# Changing a nanobody against the toxin RelE

The target is the addiction module toxin RelE from Verrucomicrobiota.

Target sequence: MRLLLSRKISRKEFGRILPADDLAVLQRTARVVLATPIAGSGLPKGTRLLKAYGTSRSGPKRVIYLLAVAENDLFLLFYRDKNDPLGANATMKNPAFRTQLHRYLDLLQQDIQANAVDPIPLA

Starting nanobody, numbered sequentially along the chain: DVQLVESGGGLVQAGGSLGLSCAASGTIISLGIVGWYRQAPGKQREMVATSVTKRFLSYADSAKGRFTISRDNAKNTVYLQMNSLKPEDTAVYYCNYRVSDYTGVTSEYWGQGTQVTVSS

This is the structural model for those sequences.
């Protein structure tokens, strides 16, 4: 299992530098088996959306991953505060979430094409 | 130390096929992202194919439908199968490997390259 960080997505979620505390939250939530699946359509074949919960020094976080099921690898999509509108309502019934999900899936595809994904080990 | 050793290059007629291999040591390739790049004389090095996972692949437009990247994690080896070769595919082909540590620092490694020459 790996944590896969798309550079464009990481830039939007964290800015220029991914803080060590937030990286630690990602690494902890990527190891947790109790992620909640999100029903979705329009995802790349062989993938599922997962919602995970974590806490950083700046408070509670919501993490949305794209799971590559066969490989058991996680692409980061969203890292949001509990009170962020996307973090609070991360469901396909939310039009704002769907819109941002599709934009981020496009960013992920661009980074895959450009070899701009960083594969962080979890073990 | 991470080492990447390419093999399988050579001279082939246009329309022919050639399989390249890249054997890795000092790492486990399933931890990283692997790719094939090429550089023709007087041109910039360009991506040919990458494999983020076994199934999340990307190809340059010039390679789509003709080339296939794959990996055998048990053999710690990356492959590039090249079919329907054209003279414009003539280049030195390089294996690429990118891996990150627990702090998020990414290291990049290159093989020595293998020459592919496609005659008309």
């Amino acid at each position: 299992m790996r944590l896969l960080l798309s550079r464009k997505i990481s830039r939007k979620e964290f800015g220029r530098i991914l803080p060590a505390d937030d990286l630690a939250v990602l690494q902890r939530t990527a190891r947790v088996v109790l992620a909640t699946p999100i029903a979705g359509s329009g995802l790349p074949k062989g993938t599922r959306l997962l919602k995970a919960y974590g806490t950083s020094r700046s408070g509670p976080k919501r993490v949305i991953y794209l799971l590559a099921v066969a490989e058991n690898d996680l692409f980061l999509l969203f890292y949001r505060d509990k009170n962020d509108p996307l973090g609070a309502n991360a469901t396909m019934k939310n039009p704002a979430f769907r819109t941002q999900l599709h934009r981020y899936l496009d960013l992920l595809q661009q980074d895959i094409q450009a070899n701009a994904v960083d594969p962080i080990p979890l073990a | 130390d991470v080492q990447l050793v390419e093999s399988g290059g050579g001279l082939v007629q246009a329309g022919g096929s050639l399989g390249l291999s890249c054997a890795a040591s000092g790492t486990i390739i399933s931890l990283g992202i692997v790719g094939w790049y090429r550089q023709a004389p007087g041109k910039q090095r360009e991506m040919v194919a990458t494999s983020v996972t076994k199934r999340f692949l990307s190809y340059a437009d010039s390679a789509k439908g003709r080339f296939t990247i794959s990996r055998d994690n048990a053999k710690n080896t990356v492959y590039l199968q090249m079919n329907s070769l054209k003279p414009e595919d003539t280049a030195v082909y390089y294996c690429n490997y990118r891996v990150s540590d627990y702090t998020g620092v990414t290291s990049e490694y290159w093989g020595q390259g293998t020459q592919v020459t496609v005659s008309s």

All structures and binding effects described here come from computation rather than measurement.

## Round 1: L31R and T53S

Q: What happens when the starting nanobody takes L31R in CDR1 and T53S in CDR2?

A: Predicted affinity rises, and this design becomes the current lead. Binder Arg31 packs against target Pro121, which Leu31 only grazed. Ser53 gives up Thr53's hydrogen bond and packing with target Glu71, while binder Arg55 gains a salt bridge to that glutamate. The smaller serine may make room for this pairing, but neither change can be credited alone.

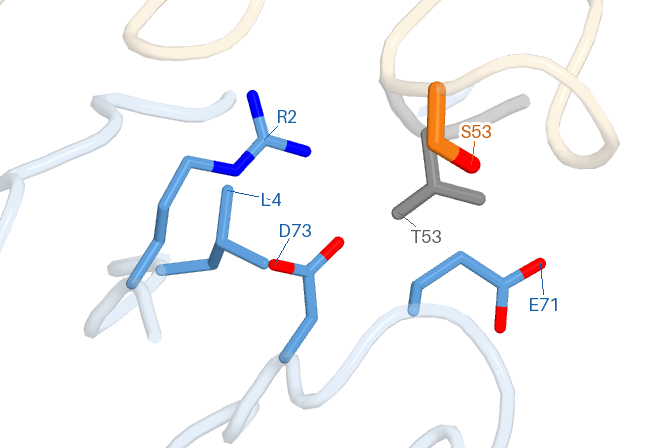
T53S near target Arg2, Glu71 and Asp73, with the old side chain gray, the new one orange and target residues blue. Only one of the repeated predictions is pictured each time, with dashes for its possible hydrogen bonds; the text goes by what most predictions agree on, which may be fewer bonds.

## Round 2: R31A and S100Y

Q: How does the current lead respond to R31A in CDR1 with S100Y in CDR3?

A: Predicted binding is far weaker, and no reliable binding pose emerges. In the lead, binder Arg31 rests on target Pro121, while Ser100 hydrogen-bonds to the backbone of target Pro119 and packs against Ile120. Alanine may be too short, or tyrosine too bulky so near the target's backbone.

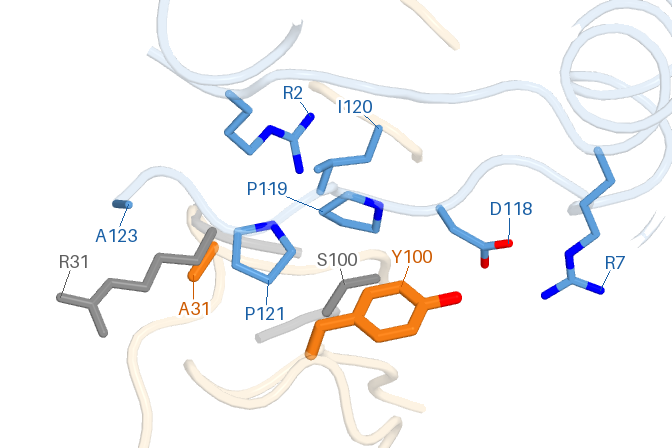
S100Y and R31A with target Pro119, Ile120 and Pro121.

## Round 3: R98G

Q: What does removing a CDR3 side chain with R98G do?

A: The change is predicted to be severely damaging, leaving the complex without a dependable model. Binder Arg98 hydrogen-bonds to target Asn115 and the backbones of Asn115 and Val117, and forms a salt bridge with Asp118. Glycine offers none of these side-chain interactions and may also loosen the base of the loop.

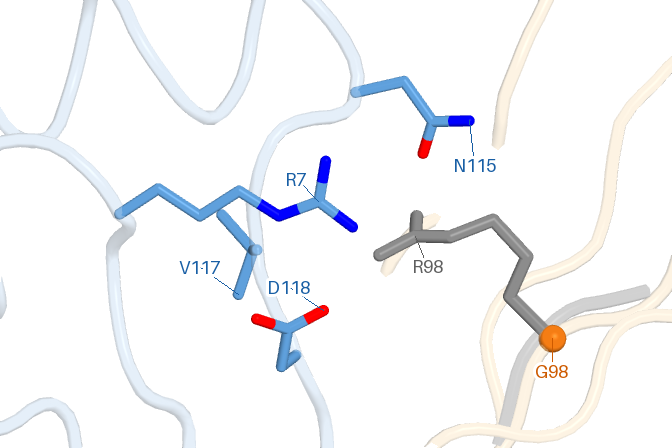
R98G with target Asn115, Val117 and Asp118.

## Round 4: I33G and S100A

Q: What follows from shrinking two side chains, with I33G in CDR1 and S100A in CDR3?

A: Predicted affinity falls sharply. Binder Ile33 packs against target Val117 and Pro119, a nonpolar patch that glycine hardly reaches. Ala100 keeps the backbone pairing with Pro119 and the packing on Ile120, but lacks serine's hydroxyl bond. The salt bridge from binder Arg55 to target Glu71 also disappears. Lost isoleucine packing is a plausible cause, though it is not isolated.

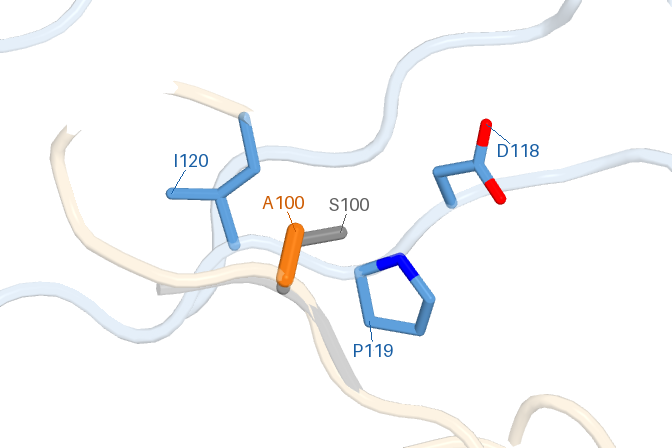
S100A with target Asp118, Pro119 and Ile120.

## Round 5: G32W and S53N

Q: How do the larger side chains of G32W in CDR1 and S53N in CDR2 fare?

A: The pair is computed to be strongly unfavorable. Binder Trp32 keeps glycine's backbone hydrogen bond to target Arg2, and Asn53 gains packing on Glu71 and a hydrogen bond to Asp73. However, binder Arg55 and Phe56 stop packing against target Glu71 and Ala68, respectively. The added bulk may displace useful neighbors.

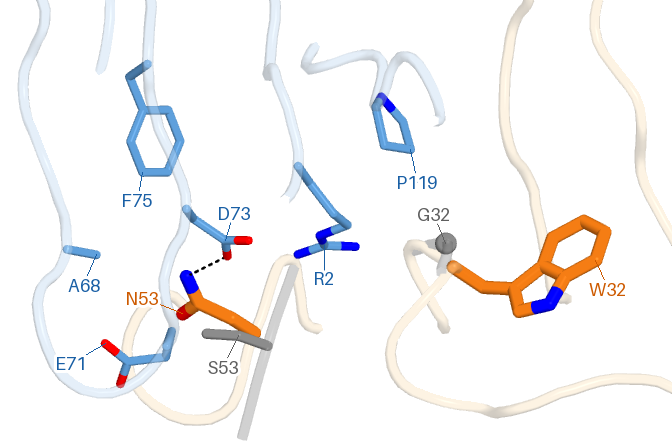
S53N and G32W with target Arg2, Glu71 and Asp73.

## Round 6: R31Q

Q: What is the effect of neutralizing a CDR1 charge with R31Q?

A: The change is predicted to be tolerated, with no clear gain, so the lead stays. Binder Gln31 packs against target Pro121 as arginine does. This suggests that the contact uses the side chain's carbon stem and does not need a positive tip.

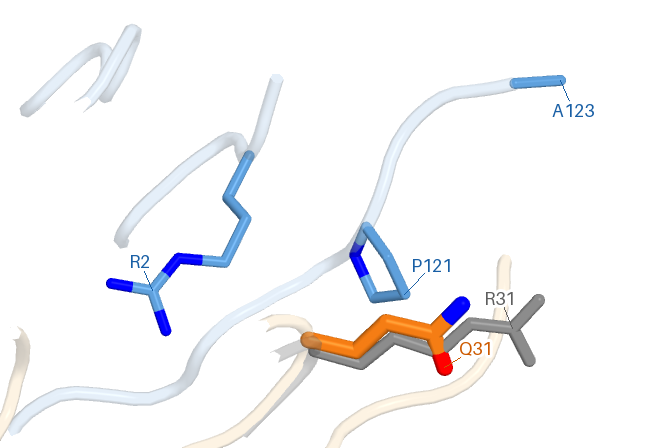
R31Q with target Arg2, Pro121 and Ala123.

## Round 7: R31L and G104S

Q: What happens if R31L restores the original leucine while G104S alters CDR3?

A: Predicted binding is much weaker. Binder Leu31 still packs on target Pro121. Gly104 lightly brushes target Leu23 and Ile120, whereas Ser104 makes no consistent contact, and binder Ser100 loses its side-chain bond to target Pro119. Glycine may allow a loop shape that serine resists, but the leucine could also contribute.

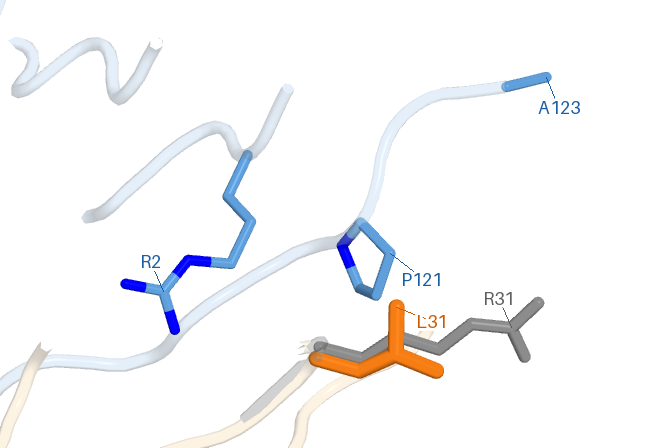
R31L with target Arg2, Pro121 and Ala123.

## Round 8: V99I and T106I

Q: How does CDR3 respond to the extra hydrophobic bulk of V99I and T106I?

A: Predicted affinity drops steeply. Binder Ile99 packs against target Pro121 just as valine does. Ile106 replaces threonine's hydrogen bond to target Asp118 with simple packing. Setting a nonpolar group against a carboxylate may be costly, although the two changes are not separated.

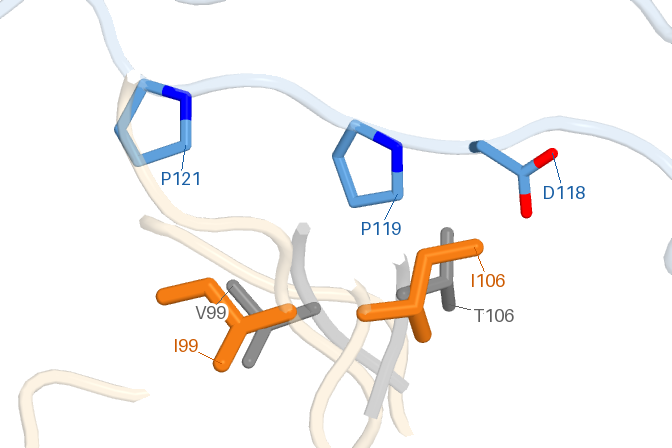
V99I and T106I with target Asp118, Pro119 and Pro121.

## Round 9: S53G and R98M

Q: What comes of combining S53G in CDR2 with R98M in CDR3?

A: The combination is computed to be highly unfavorable, and the nanobody cannot be placed with confidence. Binder Ser53 only skims target Arg2, Glu71 and Asp73, so glycine has little contact to lose. Methionine is long, but cannot reproduce binder Arg98's polar bonds to target Asn115, Val117 and Asp118. Given the R98G result, that loss is the likelier explanation.

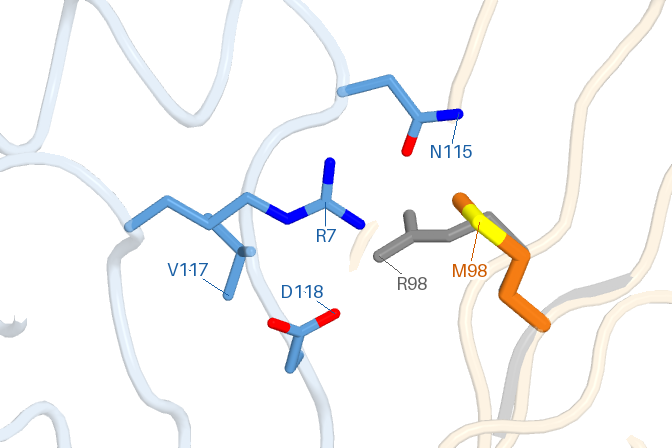
R98M laid onto the earlier design's pose, with target Asn115, Val117 and Asp118.

## Round 10: R31K

Q: Does exchanging one positive CDR1 residue for another, R31K, make a difference?

A: Predicted affinity is essentially unchanged, and the lead keeps arginine. Binder Lys31 preserves the packing against target Pro121. Arginine, glutamine and lysine all have flexible stems with polar ends, which may explain why they are interchangeable here.

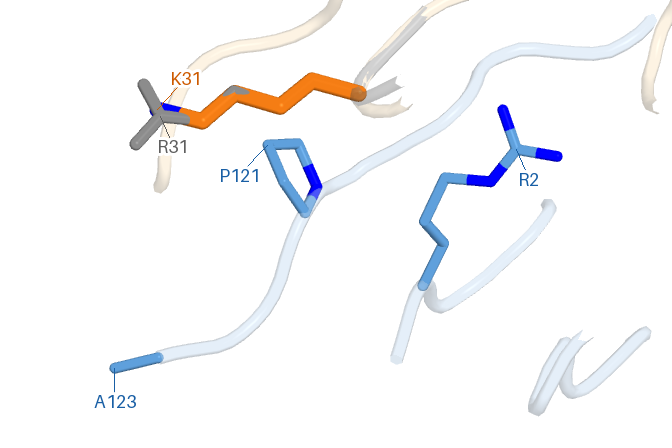
R31K with target Arg2, Pro121 and Ala123.

## Round 11: D101S and Y102L

Q: What do the adjacent CDR3 changes D101S and Y102L do?

A: They are predicted to be advantageous, and both enter the current lead. Binder Ser101, like aspartate, has only a glancing contact with target Ile120, and Leu102 retains tyrosine's backbone hydrogen bond to Gln27. Elsewhere, binder Arg55 gains packing on target Gly46, while Ser100 loses its side-chain bond to Pro119. These contacts do not clearly explain the gain.

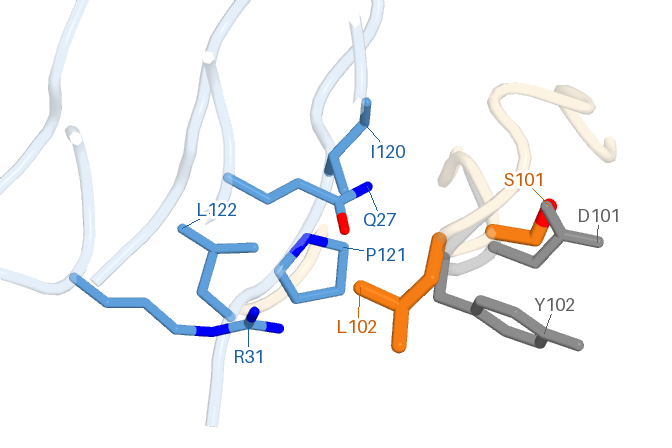
Y102L and D101S with target Gln27, Ile120 and Pro121.

## Round 12: T50I and L102I

Q: How does the current lead handle T50I in CDR2 with L102I in CDR3?

A: Predicted binding is about the same, and neither change is kept. Binder Ile50 packs on target Asn115 as threonine does. Ile102 keeps the backbone bond to target Gln27 and adds packing there. Binder Met47 and Phe56 gain packing, while Arg55 and Ser58 lose hydrogen bonds to the target's backbone, so the effects may cancel.

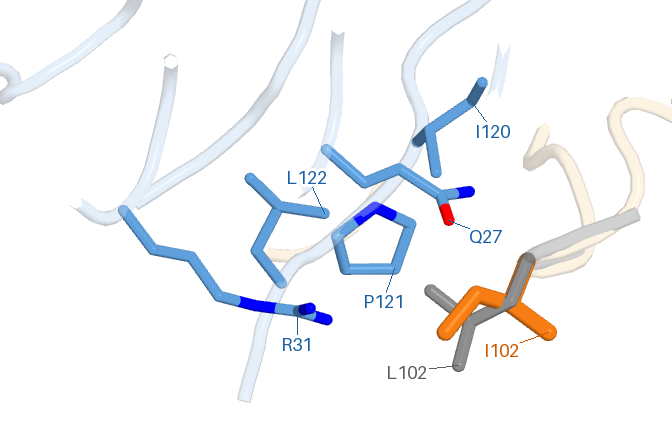
L102I with target Gln27, Ile120 and Pro121.

## Round 13: S53A and T103I

Q: What results from removing two hydroxyl groups, with S53A in CDR2 and T103I in CDR3?

A: The pair is predicted to be very damaging. Binder Ala53 packs on target Glu71, as Ser53 does in the current lead, and Ile103 stays as marginal to target Leu23 as threonine. Binder Arg55, however, loses its packing on target Gly46 and Glu71. That indirect loss may matter, since the changed residues' own contacts explain little.

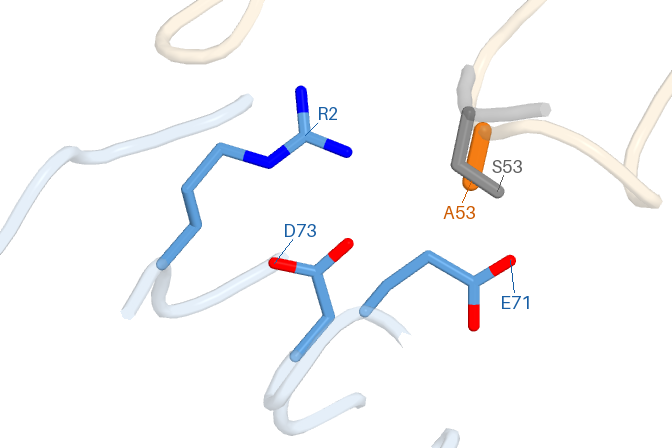
S53A with target Arg2, Glu71 and Asp73.

## Round 14: S53R and L102W

Q: What is the effect of two large side chains, S53R in CDR2 and L102W in CDR3?

A: Predicted affinity falls a long way, with no trustworthy docked structure. In the lead, binder Ser53 sits against target Glu71 and Leu102's backbone bonds to Gln27. Arginine might seem suited to a glutamate, but could compete with binder Arg55, which already pairs with it. Tryptophan could also crowd its site.

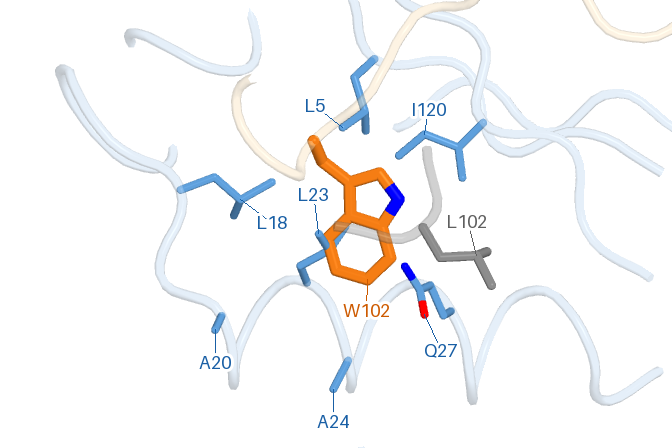
L102W laid onto the earlier design's pose, with target Leu23, Gln27 and Ile120.

## Round 15: L102F

Q: What does an aromatic ring in CDR3 do when L102F is made alone?

A: Predicted binding is weaker. Binder Phe102 keeps leucine's backbone bond to target Gln27 and adds packing against it, so the contacts do not account for the decline. A preference for aliphatic side chains would fit this and the tyrosine, isoleucine and tryptophan results, though those involve companion changes.

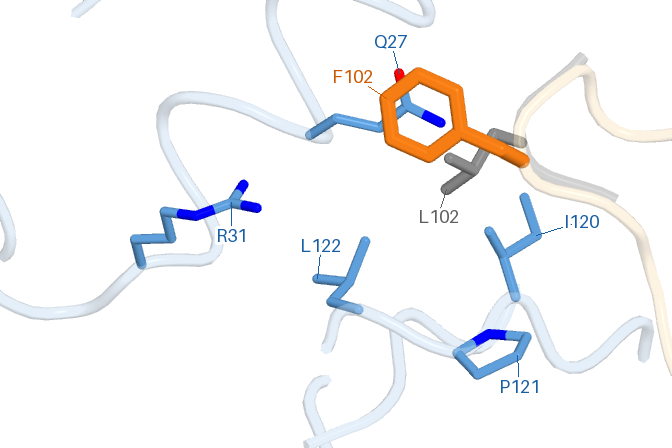
L102F with target Gln27, Ile120 and Pro121.

## Round 16: V99P and L102I

Q: How does CDR3 fare with V99P and L102I together?

A: The result is computed to be markedly unfavorable. Binder Pro99 loses valine's packing on target Pro121, and Ile102 trades the Gln27 bond for packing on Pro121. Binder Ser101 gains a backbone bond to target Pro119, but Ser30, Arg31 and Ser58 lose contacts with target Arg2, Pro121 and Gln113, respectively. Since L102I appears in the tolerated pair of round 12, proline's rigid backbone is the likelier source of this rearrangement.

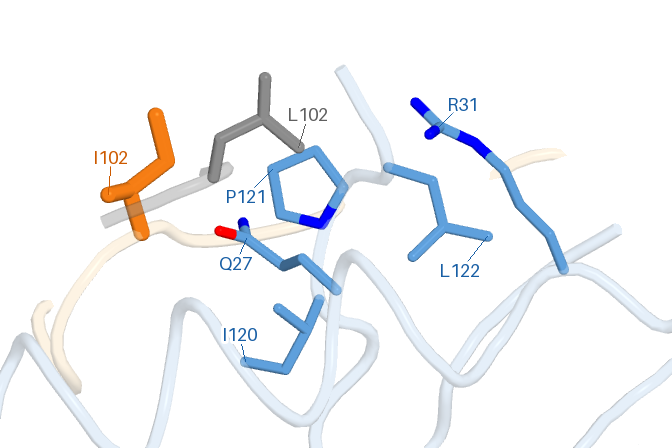
L102I with target Gln27, Ile120 and Pro121.

## Round 17: R98K

Q: What happens when R98K swaps positive side chains in CDR3?

A: Predicted affinity rises, and lysine joins the current lead. Binder Lys98 preserves the hydrogen bonds to target Asn115 and the backbones of Asn115 and Val117. It gives up the Asp118 salt bridge, but also avoids arginine's close approach to the like-charged target Arg7. Keeping the hydrogen bonds while easing repulsion probably explains the gain, and fits the poor glycine and methionine results.

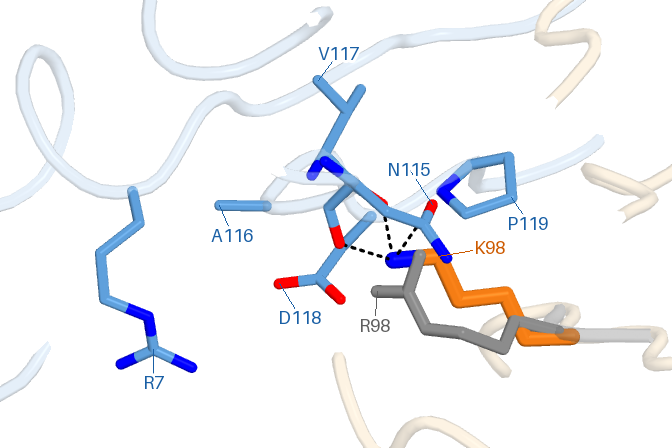
R98K with target Arg7, Asn115, Val117 and Asp118.

## Round 18: R55N

Q: What does a shorter, neutral CDR2 residue do in R55N?

A: The change is predicted to be tolerated, and the lead stays as it is. Binder Arg55 packs on target Gly46 and Glu71, bonding to the former's backbone and forming a salt bridge with the latter. Asn55 makes just a hydrogen bond to Glu71. This apparently suffices, which cautions against crediting earlier outcomes to Arg55's contacts.

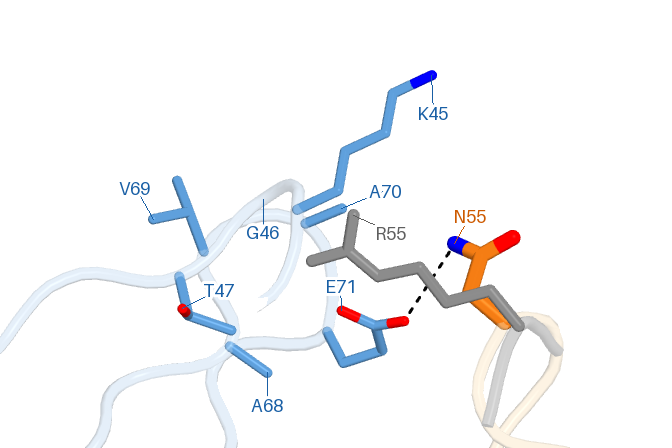
R55N with target Gly46 and Glu71.

## The resulting design

The best design comes from round 17 and carries L31R, T53S, R98K, D101S and Y102L. Its predicted binding is far stronger than the starting nanobody's, and its interface is modelled with confidence.

Final sequence: DVQLVESGGGLVQAGGSLGLSCAASGTIISRGIVGWYRQAPGKQREMVATSVSKRFLSYADSAKGRFTISRDNAKNTVYLQMNSLKPEDTAVYYCNYKVSSLTGVTSEYWGQGTQVTVSS

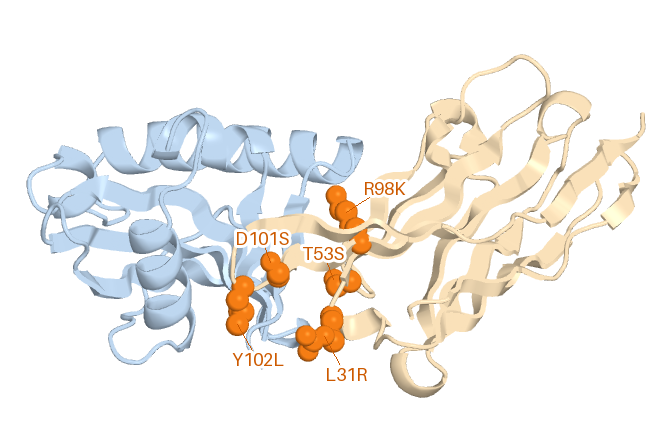
The whole final complex, with the target pale blue, the binder pale orange and side chains that differ from the start as orange spheres.

## What this target wants from a binder

The predictions favor a close fit along target Asn115 to Pro121. The clearest requirement is a long hydrogen-bond donor at binder position 98, with lysine preferred to arginine. The best design also has nonpolar Ile33 and Val99 against target Val117, Pro119 and Pro121, a small Ser100 beside the target's backbone, and Thr106 bonding to target Asp118. Evidence for these four comes only from paired changes.

Around this core, the binder's backbone at positions 30, 32 and 52 holds target Arg2, and Ser58 and Tyr59 engage target Gln113. The predictions accept arginine, lysine or glutamine at binder position 31, and arginine or asparagine at 55, facing target Glu71. They favor leucine over phenylalanine at 102, and the leading design has serine at 53 and 101.

They argue against removing the donor at position 98 and, less certainly, against proline at 99, added bulk at 32, 53 or 100, replacing Gly104, or a nonpolar residue at 106. Extra contacts alone do not ensure stronger predicted binding.